Reading a nanobody interface on a Hydrotalea addiction module component

The surface this nanobody covers is mostly helical, with hydrophobic and aromatic side chains beside a stretch rich in lysine and arginine. It belongs to an addiction module component from Hydrotalea, possibly a single domain of that protein. Every structure and binding outcome here is computed, and nothing has been measured.

Target: MSLFTEETLILYLYQETEPKLTREIEAALEDDIFLQEKLKMLQRSIKQLERLKNQSKLPREESVKSILAYAKKHAKK

Starting nanobody: QVQLVESGGGLVQAGGSLRLSCAASGIVHVIDDMGWYRQAPGKERELVAGIDLIEDTTYYADSVKGRFTISRDNAKNTVYLQMNSLKPEDTAVYYCAASRAPRYGELYWGQGTQVTVSS

Modelled complex:
Amino acid sequence: MSLFTEETLILYLYQETEPKLTREIEAALEDDIFLQEKLKMLQRSIKQLERLKNQSKLPREESVKSILAYAKKHAKK
Amino acid sequence: QVQLVESGGGLVQAGGSLRLSCAASGIVHVIDDMGWYRQAPGKERELVAGIDLIEDTTYYADSVKGRFTISRDNAKNTVYLQMNSLKPEDTAVYYCAASRAPRYGELYWGQGTQVTVSS
Repeated sequence: MSLFTEETLILYLYQETEPKLTREIEAALEDDIFLQEKLKMLQRSIKQLERLKNQSKLPREESVKSILAYAKKHAKK
Repeated sequence: QVQLVESGGGLVQAGGSLRLSCAASGIVHVIDDMGWYRQAPGKERELVAGIDLIEDTTYYADSVKGRFTISRDNAKNTVYLQMNSLKPEDTAVYYCAASRAPRYGELYWGQGTQVTVSS
């Protein structure tokens, strides 16, 4: 069972961990199912926060349009 | 860190069907969304279909809704695009894409697979 803090895992998801720590987390993720589940719970929380920021109580169709707009911007590179 | 490999493209007559596959490898645990984009000659790349891997919800472009179905196989880290009732205007290079949350960088992209629908 891995002993990474939630703060450390959040930093990892934001790509802000030092390279050595990043490698340690990634190695542990290969075979530590509790760490995998904890990471997934944090990913869910981040996605919920991003939805609240972007949704502003918009209908579901408006959310799809926002995703399409994002995709167009990245495709034009 | 994440590699995506598409397969299943080809030539098919209008009204026919194709199934695309996209296998993800590498640091797959950071992926939170996978989907398909397409780009026809002279056009911008556009989203076709996607799936939120965390909440298990799917979404589609209006032009393919009811004809295409996205699905996944968690054991293989693979997503599929079942394309039915194909039309000549569906002709494009189809790209698999994956994202991680938070979304600070660009999407991860596959190499693309050509789909050609003859009339």

Numbering is sequential along each chain, with no antibody scheme. At the start, the binder's CDR1 lies against target Y12, E26, L29, Q36, Q43 and K47. CDR2 meets target Q43, R44, K47 and R51, while CDR3 covers target Y12 through Q15 and I46. All mutations are in the binder. Each design is made from and compared with the best so far, the incumbent, which stays unless it is beaten.

What happens with P102->K, in CDR3?

Result: Computed binding is about the same. The proline rests against target L13, Y14 and I46, whereas the lysine only grazes Y14 and Q15. The binder shifts, its Y104 leaves target Y14, and its R103 gains a salt bridge to target E16, which may offset the losses.

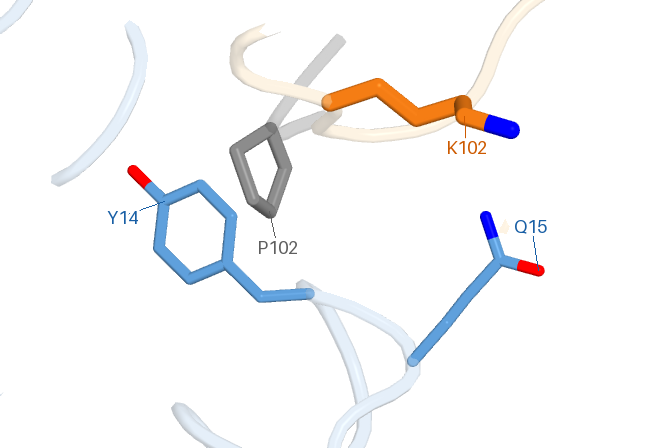
P102->K near target Y14 and Q15, with the old binder overlaid on the new pose; close-ups show old side chains gray, new ones orange and target residues blue. The close-ups each come from a single predicted structure, whose polar contacts are dashed; the description keeps to bonds found in a majority of the models.

How does D32->N/P102->W fare, changing CDR1 and CDR3 together?

Result: The pair is predicted to be harmful. Asparagine removes the charge that pairs with target K47, and tryptophan puts a much larger ring by target L13, Y14 and I46. No reliable placement of the binder emerges, and neither mutation can be singled out.

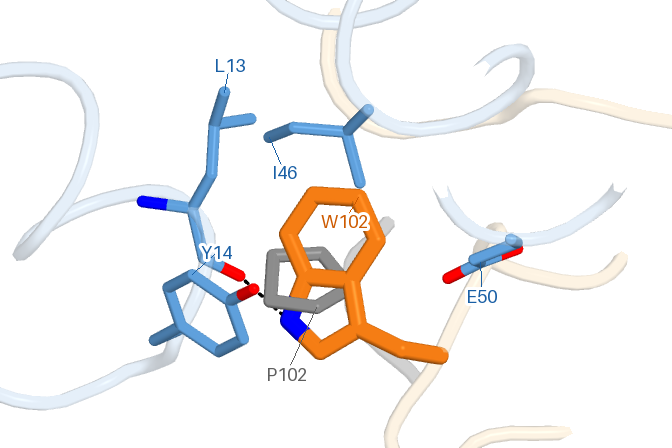
P102->W with target L13, Y14, I46 and E50.

What about I54->F/E55->D, in CDR2?

Result: Computed binding goes down. In the incumbent, I54 lies against target Q43, R44 and K47, while E55 brushes R44, Q48 and R51. The new binding geometry is uncertain, so the bulkier ring, the shorter acid or both could be responsible.

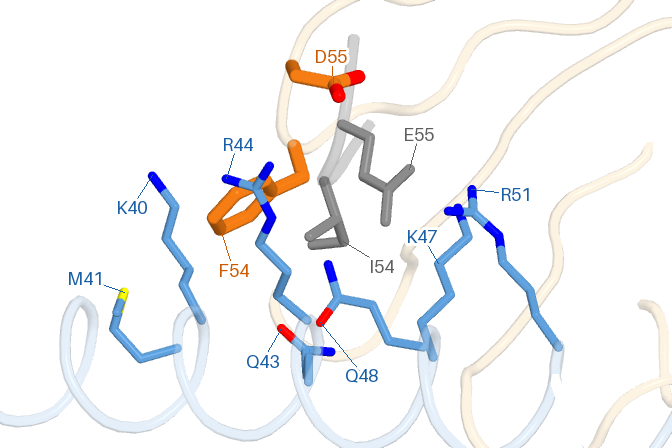
I54->F/E55->D with target K40, M41, Q43, R44, K47, Q48 and R51.

What does D52->Y do, in the same loop?

Result: This design is predicted to bind more weakly. The aspartate forms salt bridges with target K47 and R51, which a large neutral tyrosine cannot make. Lost charge pairing is a plausible cause, though the variant cannot be placed reliably enough to tell.

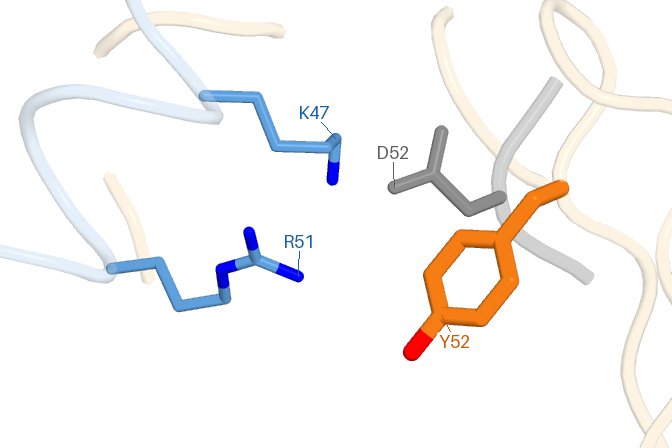
D52->Y with target K47 and R51.

What follows from P102->A/L107->I, both in CDR3?

Result: The pair is predicted to be harmless. Alanine keeps the proline's contact with target L13 and Y14 but does not reach I46, and neither residue at 107 steadily touches the target. The binder shifts and its Y104 again leaves target Y14, a contact that is beginning to look dispensable.

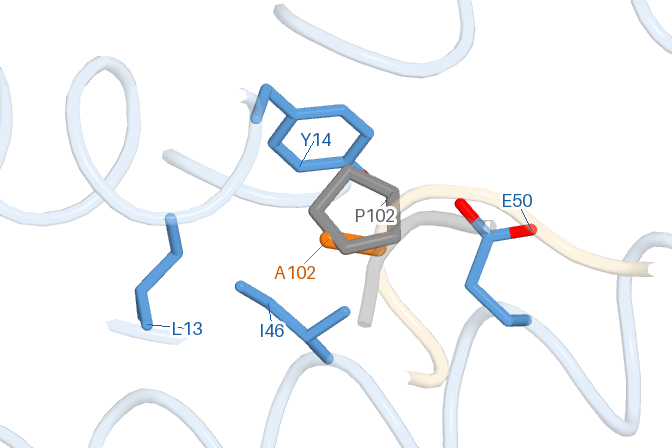
P102->A with target L13, Y14, I46 and E50.

How does the interface respond to D32->E, a longer acid in CDR1?

Result: Computed binding hardly moves. Like aspartate, glutamate lies against target K47 and forms a salt bridge with it. The pose adjusts and binder D33 also pairs with K47, with no net benefit.

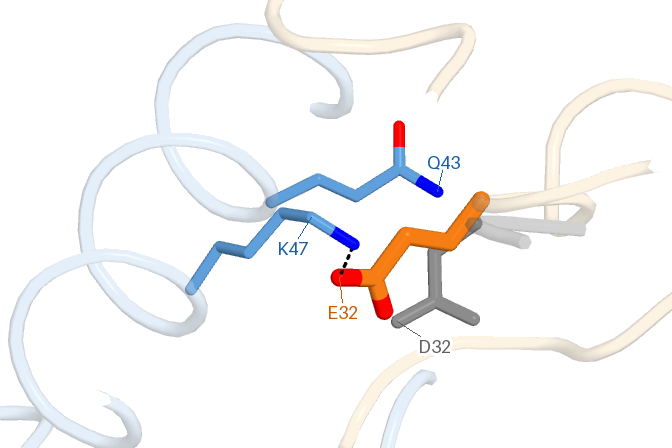
D32->E with target Q43 and K47.

What comes of E55->L, trading a CDR2 acid for a hydrophobic residue?

Result: The mutation is predicted to be neutral. Leucine settles against target K47, Q48 and R51, where glutamate made only glancing contact. But as the binder shifts, its D52 loses the salt bridge to R51, and its R103 replaces Y104 against target Y14. Gains and losses appear to cancel.

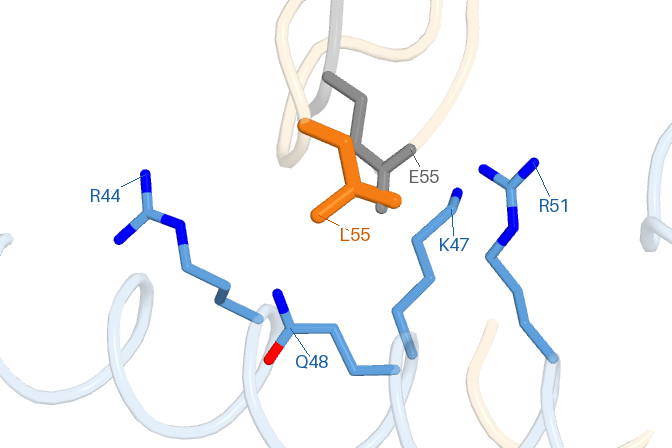
E55->L with target R44, K47, Q48 and R51.

Where does I54->L/Y104->P lead, with a mutation each in CDR2 and CDR3?

Result: Computed binding goes up, and this design becomes the incumbent. In a shifted pose, leucine keeps isoleucine's contact with target Q43 and R44, including the backbone hydrogen bond to R44, but loses K47. Proline at 104 gives up the tyrosine's contact with target Y14. These contacts do not explain the gain, and this comparison cannot divide the credit.

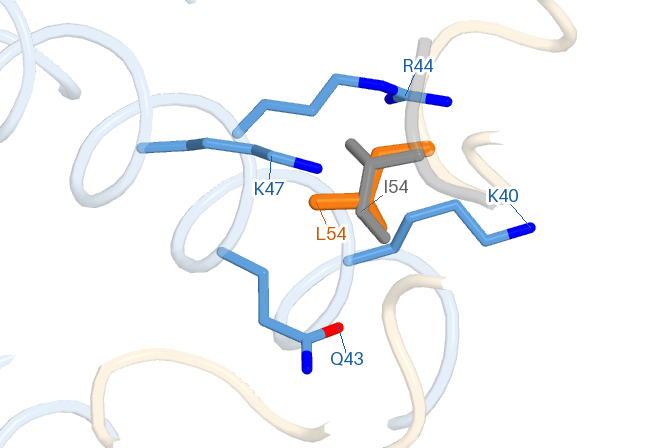
I54->L with target K40, Q43, R44 and K47.

What is the effect of D32->T, in CDR1?

Result: It is predicted to be helpful, and T32 joins the incumbent. Aspartate's salt bridge to target K47 gives way to threonine nestling against Q43 and K47. A small, uncharged polar residue may suit this spot because binder D33 and D52 are nearby to supply negative charge.

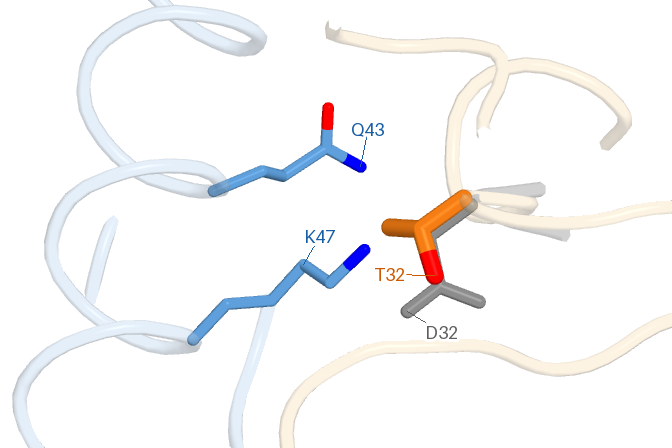
D32->T with target Q43 and K47.

What happens on reversing a CDR2 mutation with L54->I?

Result: Computed binding goes down. The pose shifts, yet both isomers contact target K40, Q43 and R44 and keep the backbone hydrogen bond to R44. The contacts give no reason, though branching close to the backbone may fit less well. With this mutation isolated, leucine is favored in the present background.

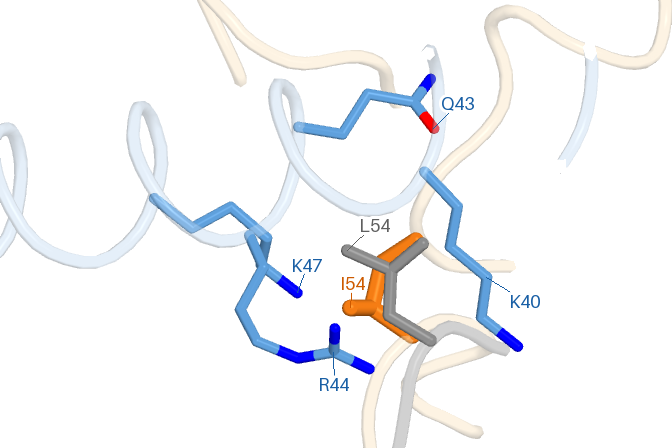
L54->I with target K40, Q43, R44 and K47.

How does a small polar side chain do there, with L54->S?

Result: The design is predicted to bind much more weakly. Serine only skims target R44 and K47, losing leucine's contacts and the backbone hydrogen bond. The binder moves, and its H29 loses a backbone hydrogen bond to target Q43 and its E55 a salt bridge to R44. Leucine's bulk against the target's long side chains seems to steady both loops.

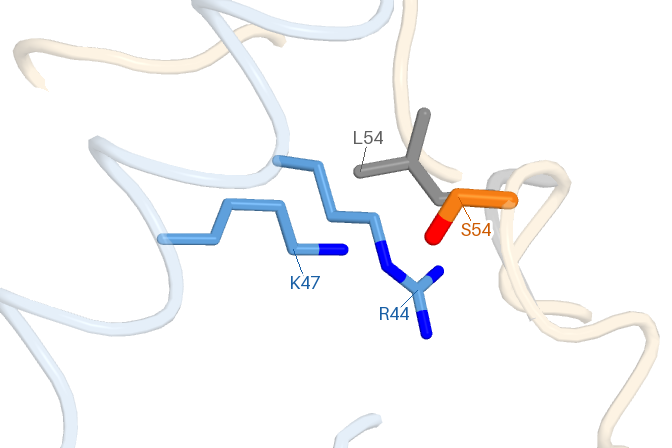
L54->S with target R44 and K47, the old binder overlaid on the new pose.

And an aromatic one, with L54->Y?

Result: Computed binding drops sharply. No dependable pose is found, so the new contacts are unknown. Taken with serine and isoleucine, this suggests that the space among target K40, Q43 and R44 selects for both size and shape.

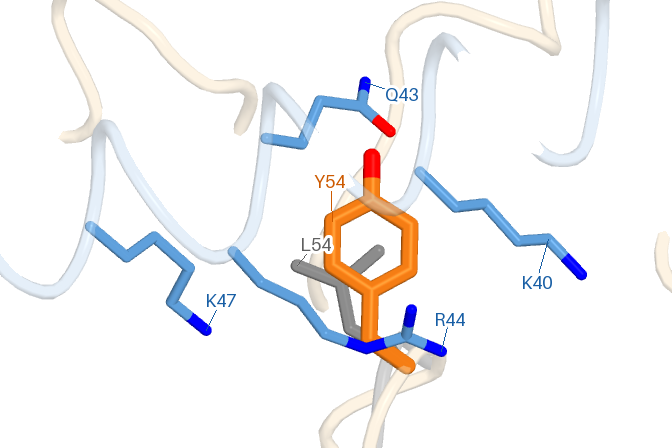
L54->Y with target K40, Q43, R44 and K47, the variant overlaid on the earlier design's pose.

What does T32->V do, replacing a hydroxyl with a methyl in CDR1?

Result: The swap is predicted to be harmful. Valine touches target Q43 and K47 just as threonine does, and binder L54 gains contact with K47, but binder V30 loses its backbone hydrogen bond to Q43. The hydroxyl may help hold the loop in position beside this polar surface.

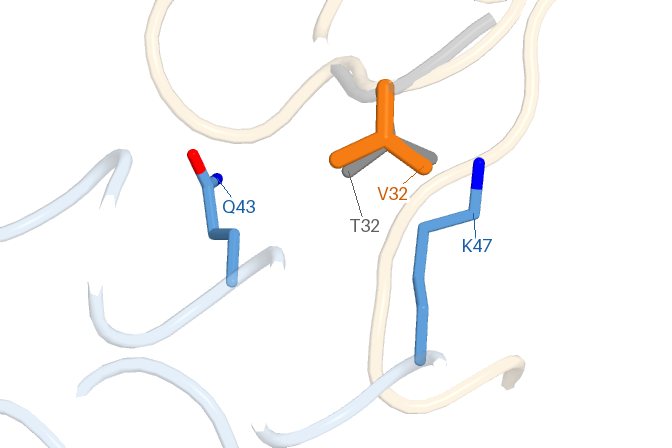
T32->V with target Q43 and K47.

What about I27->P, near the start of CDR1?

Result: This design is predicted to bind more tightly and takes over as the incumbent. Isoleucine leans on target E26, whereas proline only brushes Y12 and E26. Added contact therefore cannot explain the gain. Proline restricts the backbone and may favor the loop's bound shape.

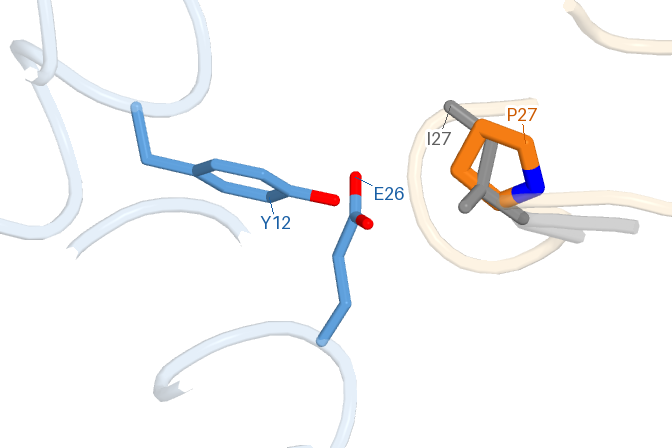
I27->P with target Y12 and E26.

How does P102->K fare on this incumbent?

Result: Computed binding goes down this time. Lysine keeps target Y14 and forms a salt bridge with E50, but leaves L13 and I46 and comes near the like charge of K53. The binder shifts, its R100 loses target L13 and Q15, and its R103 loses a backbone hydrogen bond to E50. The same mutation was neutral earlier, so its cost seems to depend on the surrounding contacts.

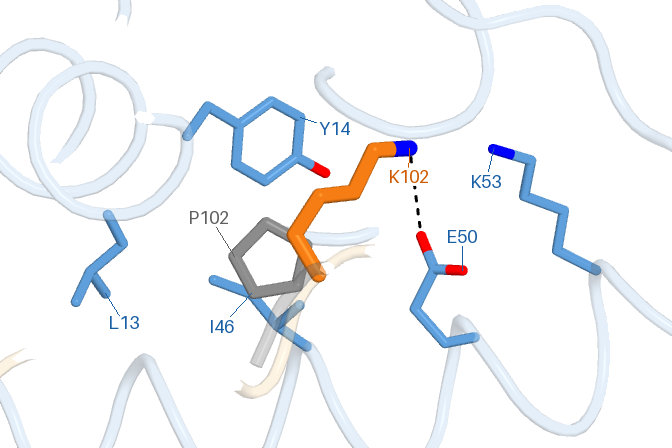
P102->K with target L13, Y14, I46, E50 and K53.

What follows from T32->D, restoring the original CDR1 residue?

Result: The reversal is predicted to be harmful. Threonine's contact with target Q43 goes, and aspartate forms a salt bridge with K47 while binder D33 loses its own. The neighboring acids appear to compete for the same lysine.

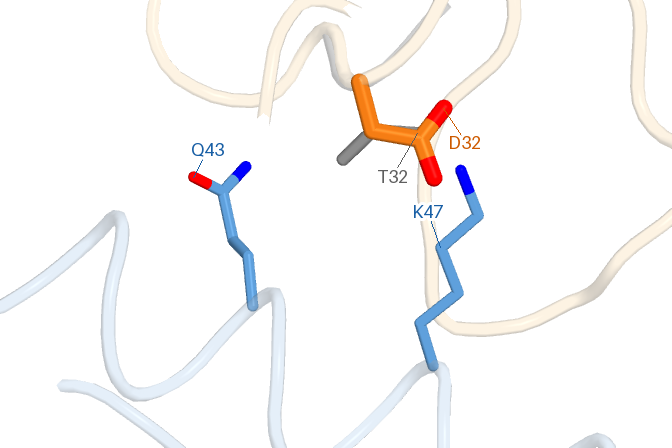
T32->D with target Q43 and K47.

What does Y108->F do, at the end of CDR3?

Result: Computed binding stays about level. Neither ring makes lasting contact with the target, which probably explains why removing the hydroxyl matters little.

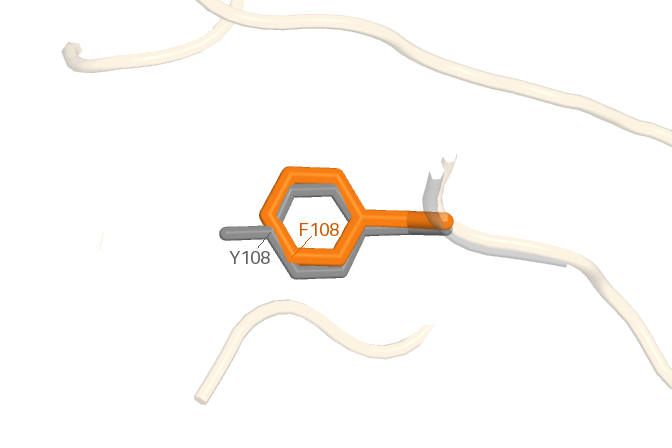
Y108->F, the old binder overlaid on the new pose, with no target residue close enough to draw.

And Y108->H, a smaller and more polar ring?

Result: It is predicted to be harmless. Histidine, like tyrosine, has no steady partner on the target, consistent with a position outside the working interface.

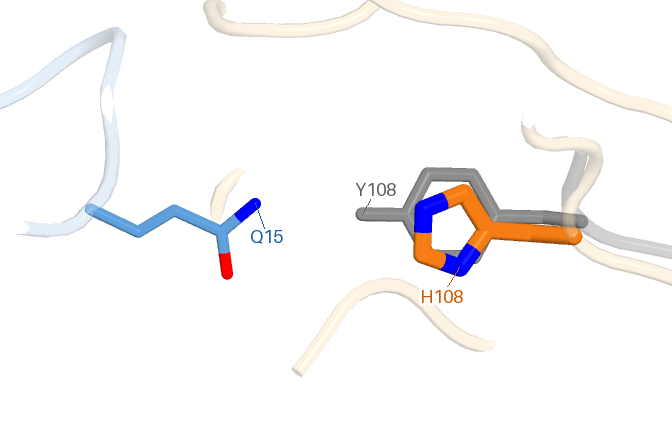
Y108->H with target Q15.

How does the design respond to I31->Y, in CDR1?

Result: Computed binding falls steeply. Both side chains only graze target Q43, but the pose shifts. Binder T32 leaves Q43, R100 loses its hydrogen bond to the backbone of target L13, and P102 leaves L13. New contacts from binder P27, A101 and P104 to target E26, L13 and I46, respectively, do not compensate. Position 31 may support the loop's shape, which a large ring could disturb.

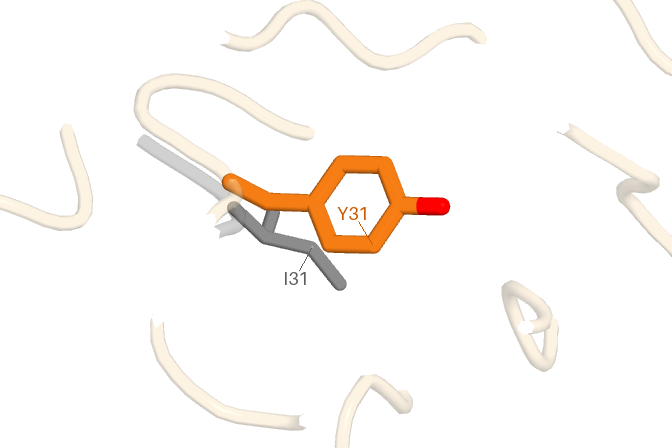
I31->Y, with no target residue close enough to draw.

The best design overall carries I27->P/D32->T/I54->L/Y104->P. It is predicted to bind far more tightly than the starting nanobody, and its interface is modelled with confidence.

Final nanobody: QVQLVESGGGLVQAGGSLRLSCAASGPVHVITDMGWYRQAPGKERELVAGIDLLEDTTYYADSVKGRFTISRDNAKNTVYLQMNSLKPEDTAVYYCAASRAPRPGELYWGQGTQVTVSS

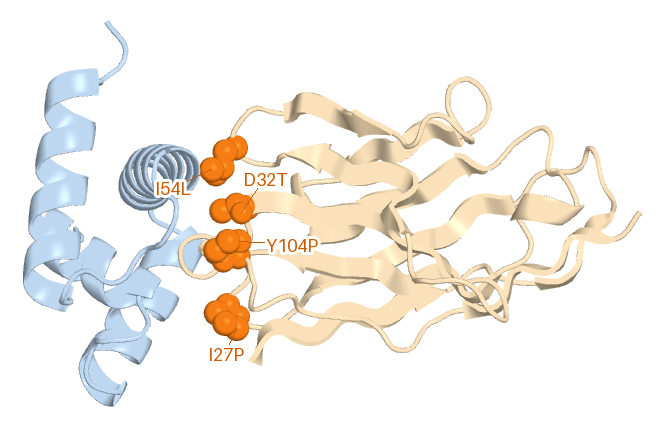
The whole final complex, with the target pale blue, the binder pale orange and side chains that differ from the start as orange spheres.

So what does this target want from a binder? Along its basic stretch, the predictions favor leucine at binder 54 against target K40, Q43 and R44, and threonine at 32 against Q43. Acids surround them, with binder D33 and D52 pairing with target K47 and binder E55 with R44, although 55 tolerated leucine in the starting design.

In CDR1, the predictions favor proline at 27 and keeping isoleucine at 31. Binder H29 and V30, never varied, hydrogen bond to target Q43 through their backbones and cover L29, Q36 and Y12. In CDR3, a compact nonpolar residue at 102 suits target L13, Y14 and I46. Around it, binder R100 hydrogen bonds to the backbone of target L13, A101 rests on I46 and K47, and the backbone of R103 bonds to E50. Position 108 accepts other rings, and P104 was never tested alone.

The predictions argue against tyrosine at 31, 52 or 54, and against serine or isoleucine at 54. Once the other mutations are in place, they also disfavor valine or aspartate at 32 and lysine at 102. On this surface, a well-fitting side chain that preserves its neighbors' hydrogen bonds tends to be favored over one that brings a salt bridge of its own.